# Mutating a nanobody against Arabidopsis SPH13

The target is S-protein homolog 13 (SPH13) from Arabidopsis thaliana. The site spans several loops and neighboring strands, and it mixes basic side chains with aromatic and other nonpolar ones.

Target sequence: GRLELKNEISGVASVRKAKLAVRCWSNEDDLGWNMLKPKQSRIWKFTTMNMWPFQKTEFRCQFRSGFGTTNEDVVTVFSVKDGFRKQCGVGGDECFWVAKRDGFYLRRIVKDGGGDSRKKYVDVLKSKWVWKW

Starting nanobody sequence: QVQLQESGGGLVQAGGSLRLSCAASGFTFDEYVMGWYRQAPGKEREFVAAISTNDTTVYADSVKGRFTISRDNAKNTVYLQMNSLKPEDTAVYYCATIDFDQEDWEFKFDHWGQGTQVTVSS

Predicted starting complex, target first:
């Protein structure tokens, strides 16, 4: 599997306002807080095993932006559960999330009907940035 | 170059009202979360209220229902309407920007003004 978080916050007067702090973890790993600069990505590659007990891979994240946080403090960004994987688009093995100035988006990969090797996608709003103290 | 100037403080009887204003310049106002904190003599700074870039608000428990924060992005101004004032509200009130601190991974007051004195008499 593959999980990507990309910071596309733009249209701001100060680069400082375009930074995104992120803390992500799985059941086994917690990487702590990290800062994503504008246009920077954080990528996780991992094995989703089909054999019990290794079938329950889940990644969760917290976010801090110059405009606030996500509406729910902890966001599930990857899960092997069928309902979740379908949301990430074709195949469901790769999930791509994008932070923008107005909020946090799921980037869904959709079928490419042409002979072009480039993937097409649509960004679906997950949460606007909100302020919580 | 960031400038925040508070006004509207003064002396008021318990149960009275005041409206504080904070004029901002030197930054893109609509990109910043704005807030108020207060400090009484000999005490640490206390969070009062904050308003986000999309007008969501947060209040300290001690002021909920009595104080209202608002903003006017066209005037680069944030307001604090203070009703049902108590002697315990006596403090210097500061307007501030709020941003994320990379060292502590916490939201902190970043820039603040000179403050305006609020005194509530019995």

Residues are numbered sequentially along each chain, without an antibody numbering scheme. Every structure and binding effect described here is computed rather than measured. Each trial mutates the best design so far, called the template, and is compared with it.

Trial 1. Asp110 to Glu, in the binder's CDR3 loop, is predicted to weaken binding. The aspartate forms a salt bridge with target Arg16, whereas the glutamate variant cannot be placed reliably on the target. Since the charge is unchanged, side-chain length may matter here. Asp110 stays.

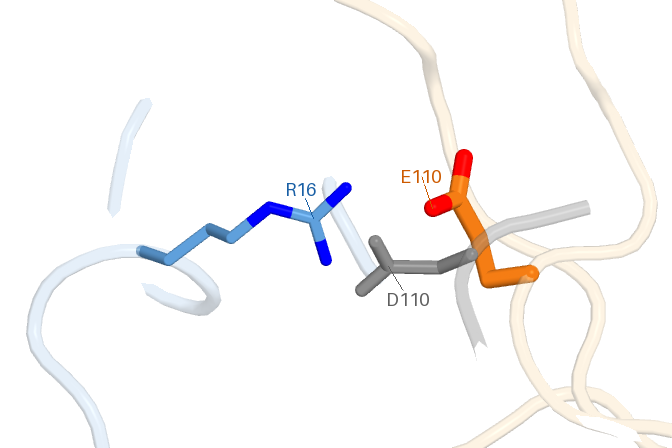
Asp110 to Glu beside target Arg16, with the old side chain in gray, the new one in orange and the target in blue. Each close-up shows one of several predicted models, with close polar atoms joined by dashes; only those that persist from model to model count as bonds in the text.

Trial 2. Phe107 to Trp, in CDR3, leaves predicted affinity about the same. Phenylalanine rests against target Arg64, Thr69 and Trp131, and the larger ring trades Thr69 for Gly68 and Trp133. Elsewhere, binder Glu31 gains a hydrogen bond while Asn54 loses one. The gains and losses may cancel, and the template is unchanged.

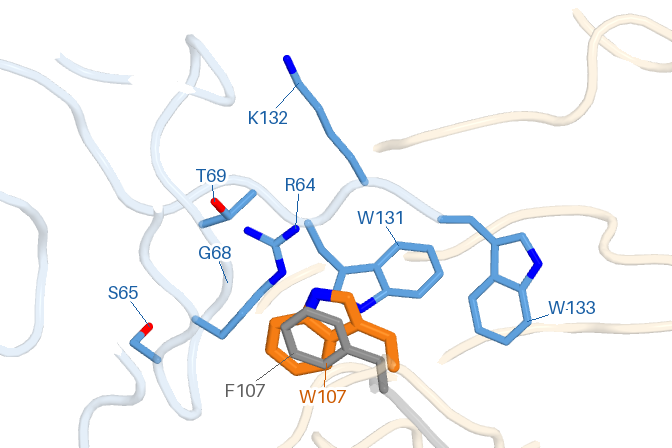
Phe107 to Trp among target Arg64, Gly68, Thr69, Trp131 and Trp133.

Trial 3. With Phe107 to Tyr, the nanobody is predicted to bind more tightly. Tyrosine keeps the phenylalanine's contacts and adds hydrogen bonds to the backbone of target Ser65 and Gly68. Its hydroxyl probably secures a ring that already fits, which the extra bulk of tryptophan does not achieve. Tyr107 enters the template.

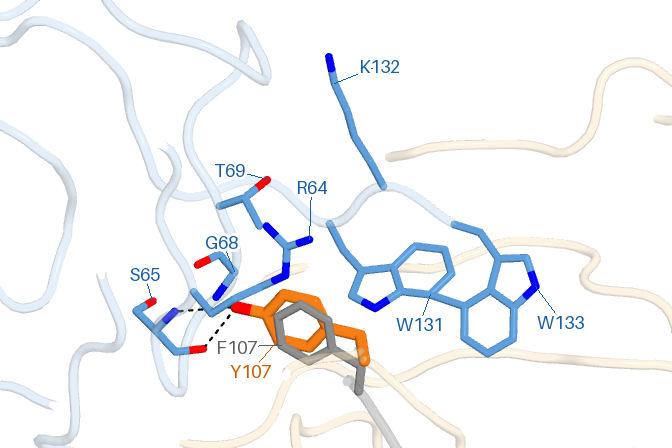
Phe107 to Tyr with target Arg64, Ser65, Gly68, Thr69 and Trp131.

Trial 4. Trp105 to Tyr, in CDR3, is predicted to be harmless but brings no gain. Either ring lies against target Ala21, Trp33 and Met35, and the binder's backbone keeps its hydrogen bond to target Arg64. A smaller aromatic side chain appears sufficient for this patch. The template retains Trp105.

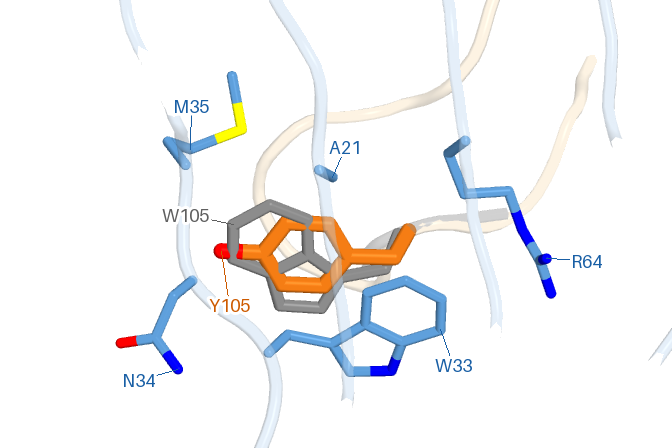
Trp105 to Tyr near target Ala21, Trp33, Met35 and Arg64.

Trial 5. Val33 to Arg, in CDR1, is expected to hurt. Valine sits against target Phe67 and Trp131, and with arginine no dependable model of the complex emerges. A long, charged side chain is probably hard to accommodate between these rings. The mutation is dropped.

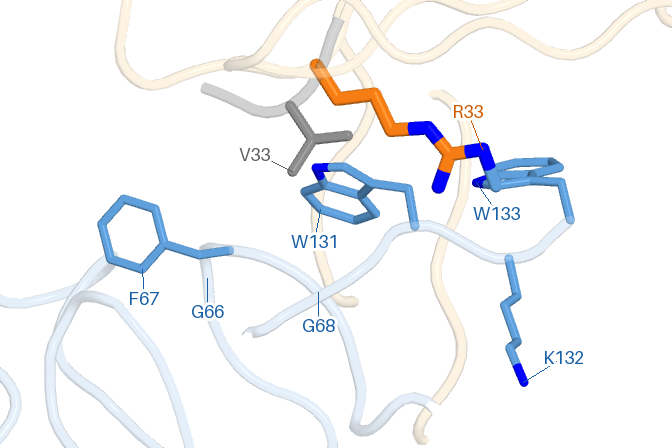
Val33 to Arg with target Phe67, Trp131 and Trp133.

Trial 6. Tyr32 to Asp, in CDR1, is predicted to be neutral. Tyrosine's contact with target Lys17 gives way to salt bridges with Arg16 and Lys17, and binder Glu31 pairs with target Arg101. However, binder Asp110 loses its bridge to Arg16, so the acids may be competing for one partner. Tyr32 remains.

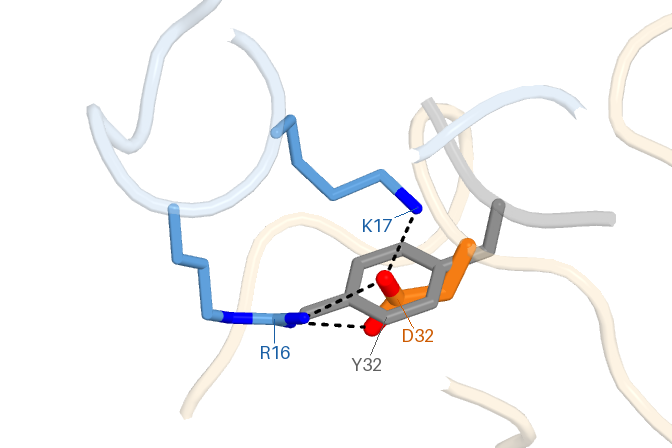
Tyr32 to Asp beside target Arg16 and Lys17.

Trial 7. On mutating Ser52 to Tyr in CDR2, predicted affinity decreases sharply. Serine only grazes target Phe67 and Trp129, and the tyrosine variant has no trustworthy bound arrangement. A residue that makes little contact may still sit where there is no room for a ring. Ser52 is kept.

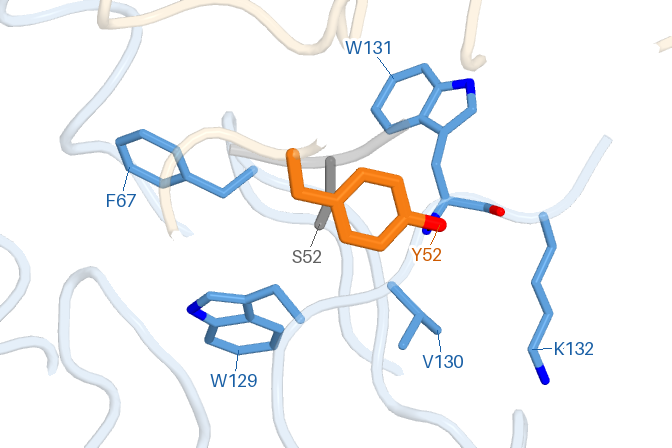
Ser52 to Tyr near target Phe67, Trp129 and Trp131.

Trial 8. Val33 to Ile is predicted to strengthen binding. Isoleucine touches the same target rings, Phe67 and Trp131, while binder Asn54 regains a hydrogen bond to the backbone of target Trp129 that disappeared in trial 3. The extra carbon plausibly fills the space better without bringing in arginine's charge. Ile33 is carried forward.

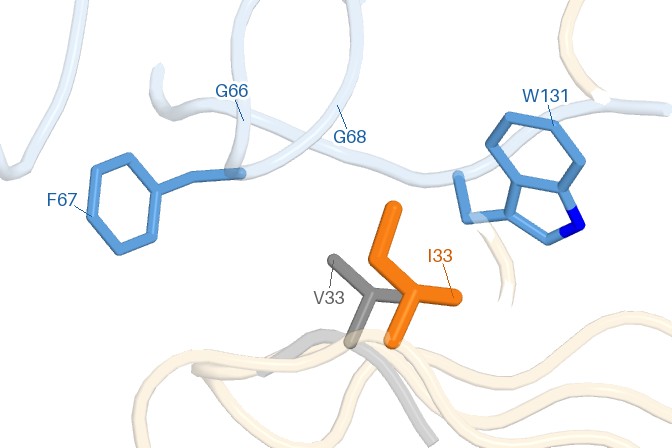
Val33 to Ile with target Phe67 and Trp131.

Trial 9. Asp30 to Glu in CDR1 and Asn54 to Trp in CDR2 are together predicted to be slightly harmful. Position 30 loses its faint contact with target Arg101, and position 54 exchanges its hydrogen bond to target Trp129 for contact with Asp102. Binder Ile33 also parts from target Phe67. The small cost cannot be assigned to either mutation, and neither is kept.

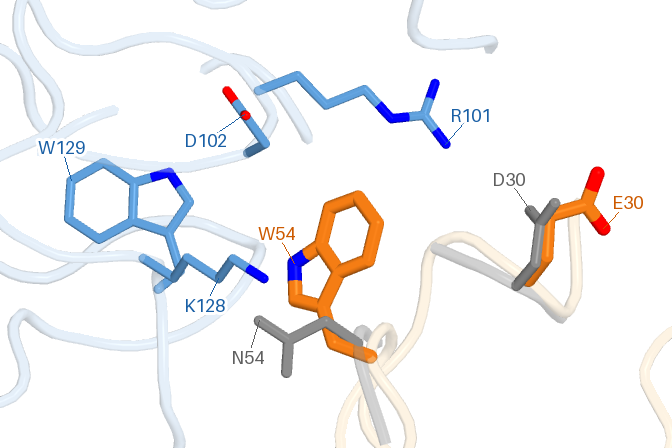
Asn54 to Trp and Asp30 to Glu with target Arg101, Asp102, Lys128 and Trp129.

Trial 10. With Thr56 to Tyr in CDR2 and Gln102 to Tyr in CDR3, predicted affinity increases greatly. Tyr56 settles against target Val130, which threonine only brushes. Where Gln102 meets just target Met35, Tyr102 also reaches Lys19 and Ala21 and hydrogen-bonds to the Lys19 backbone. The broader coverage seems to outweigh contacts lost by binder Phe100 and Trp105, though each tyrosine's share is unknown. Both join the template.

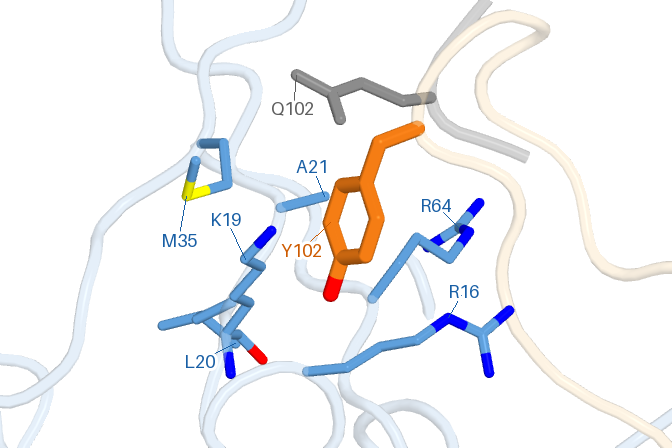
Gln102 to Tyr among target Lys19, Ala21 and Met35.

Trial 11. The variant carrying Glu31 to Ile, in CDR1, is predicted to bind more weakly. Isoleucine still touches target Val12, Lys17 and Phe67, but loses contact with Ala13, including a hydrogen bond to its backbone. Binder Asp99 also loses its salt bridge to target Arg16. Nonpolar contact alone apparently cannot replace glutamate's polar tip, so Glu31 stays.

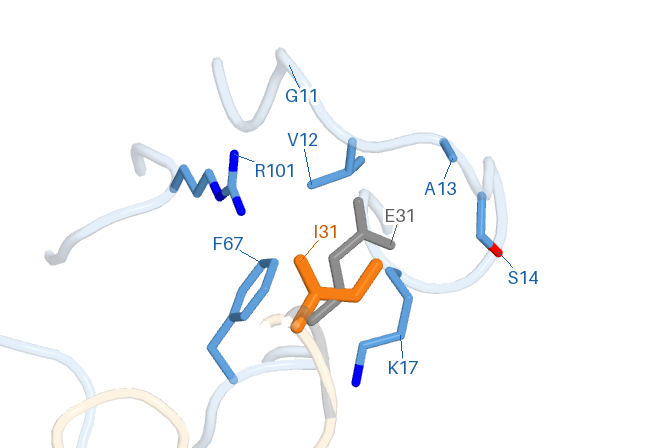
Glu31 to Ile beside target Val12, Ala13, Lys17 and Phe67.

Trial 12. Tyr102 to Gln combined with Trp105 to Glu is expected to hurt badly. Position 102 falls back to target Met35 alone. Glu105 touches only target Trp33, where tryptophan also covers Ala21 and Asn34. Removing both rings probably leaves this largely nonpolar patch poorly covered, but the trial does not separate their effects. The template keeps both.

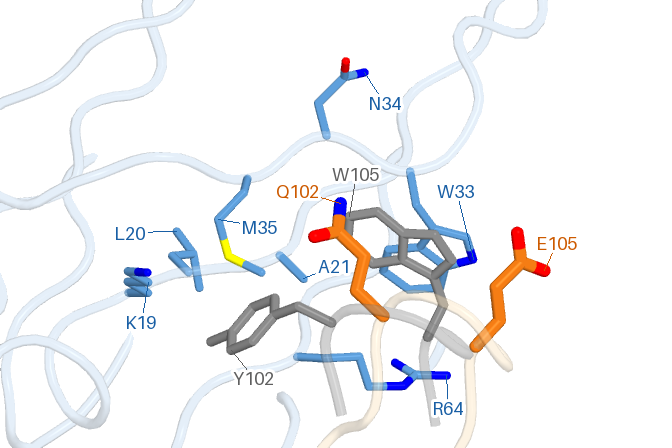
Tyr102 to Gln and Trp105 to Glu with target Lys19, Ala21, Trp33, Asn34 and Met35.

Trial 13. Phe100 to Glu and Phe109 to Val, both in CDR3, are predicted to weaken binding severely. In the template, Phe100 lies against target Ala21 and Arg64, and Phe109 against target Trp133. The double mutant's placement is too uncertain to read contacts from. Lost aromatic surface at either or both positions is a likely cause, and the pair is discarded.

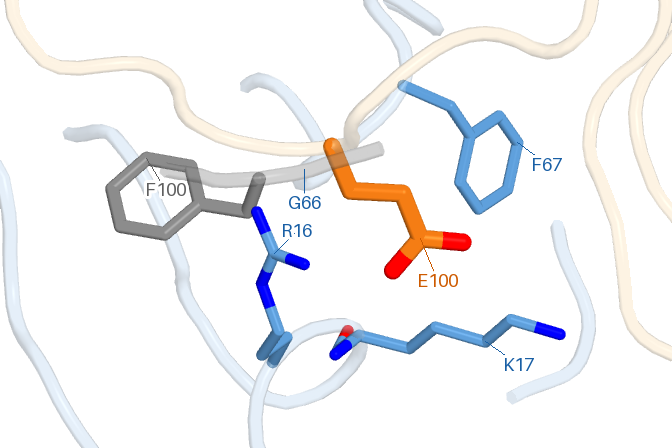
Phe100 to Glu near target Arg16, Lys17, Gly66 and Phe67, with the old binder laid onto the new pose.

Trial 14. Tyr32 to Glu makes no appreciable difference to predicted affinity. Like aspartate, glutamate forms salt bridges with target Arg16 and Lys17. Meanwhile, binder Ile33 loses contact with target Phe67, and binder Ala50 with target Trp131. These losses, or the cost of stripping water from charged groups, may offset the new bridges. Tyr32 is retained.

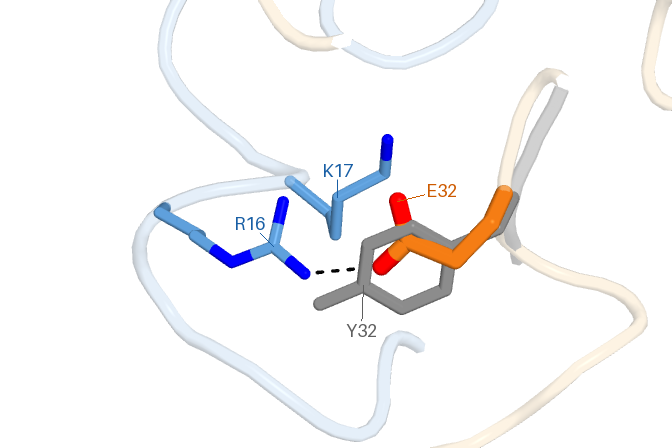
Tyr32 to Glu beside target Arg16 and Lys17.

The best design overall comes from trial 10. It carries Val33 to Ile, Thr56 to Tyr, Gln102 to Tyr and Phe107 to Tyr. Its interface is modelled with confidence, and it is predicted to bind far more tightly than the starting nanobody.

Final sequence: QVQLQESGGGLVQAGGSLRLSCAASGFTFDEYIMGWYRQAPGKEREFVAAISTNDYTVYADSVKGRFTISRDNAKNTVYLQMNSLKPEDTAVYYCATIDFDYEDWEYKFDHWGQGTQVTVSS

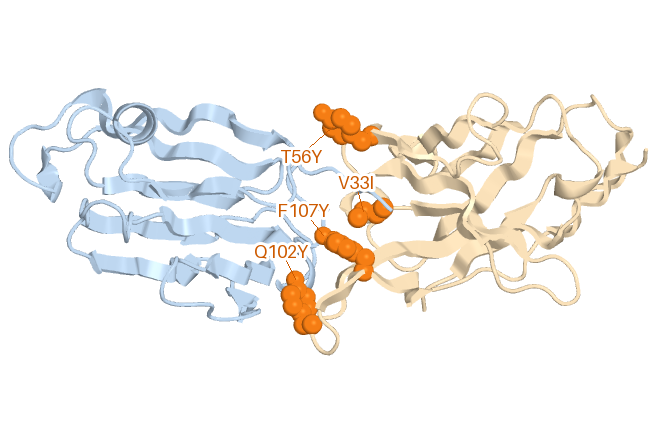
The whole final complex, with the target in pale blue, the binder in pale orange and the side chains that differ from the start as orange spheres.

Against SPH13, the predictions favor a binder that covers two largely nonpolar patches. Target Phe67, Trp131 and Trp133 are met by hydrophobic binder residues, including Ile33, Phe47 and Phe109. The surface around target Ala21, Trp33 and Met35 suits aromatic rings at binder positions 100, 102 and 105, with either tryptophan or tyrosine serving at 105. Tyrosines at 56 and 102 are favored as a pair, and the evidence for 100 and 109 also comes from a paired change.

The predictions also favor polar groups that reach the target's backbone, as binder Tyr107 and Glu31 do, and a short aspartate at 110 facing target Arg16. An extra acid at binder position 32 adds salt bridges without predicted benefit. The changes to avoid, on these predictions, are arginine at 33, a bulky ring at 52, a nonpolar replacement at 31, a longer acid at 110, and swapping pairs of CDR3 rings for smaller or charged side chains.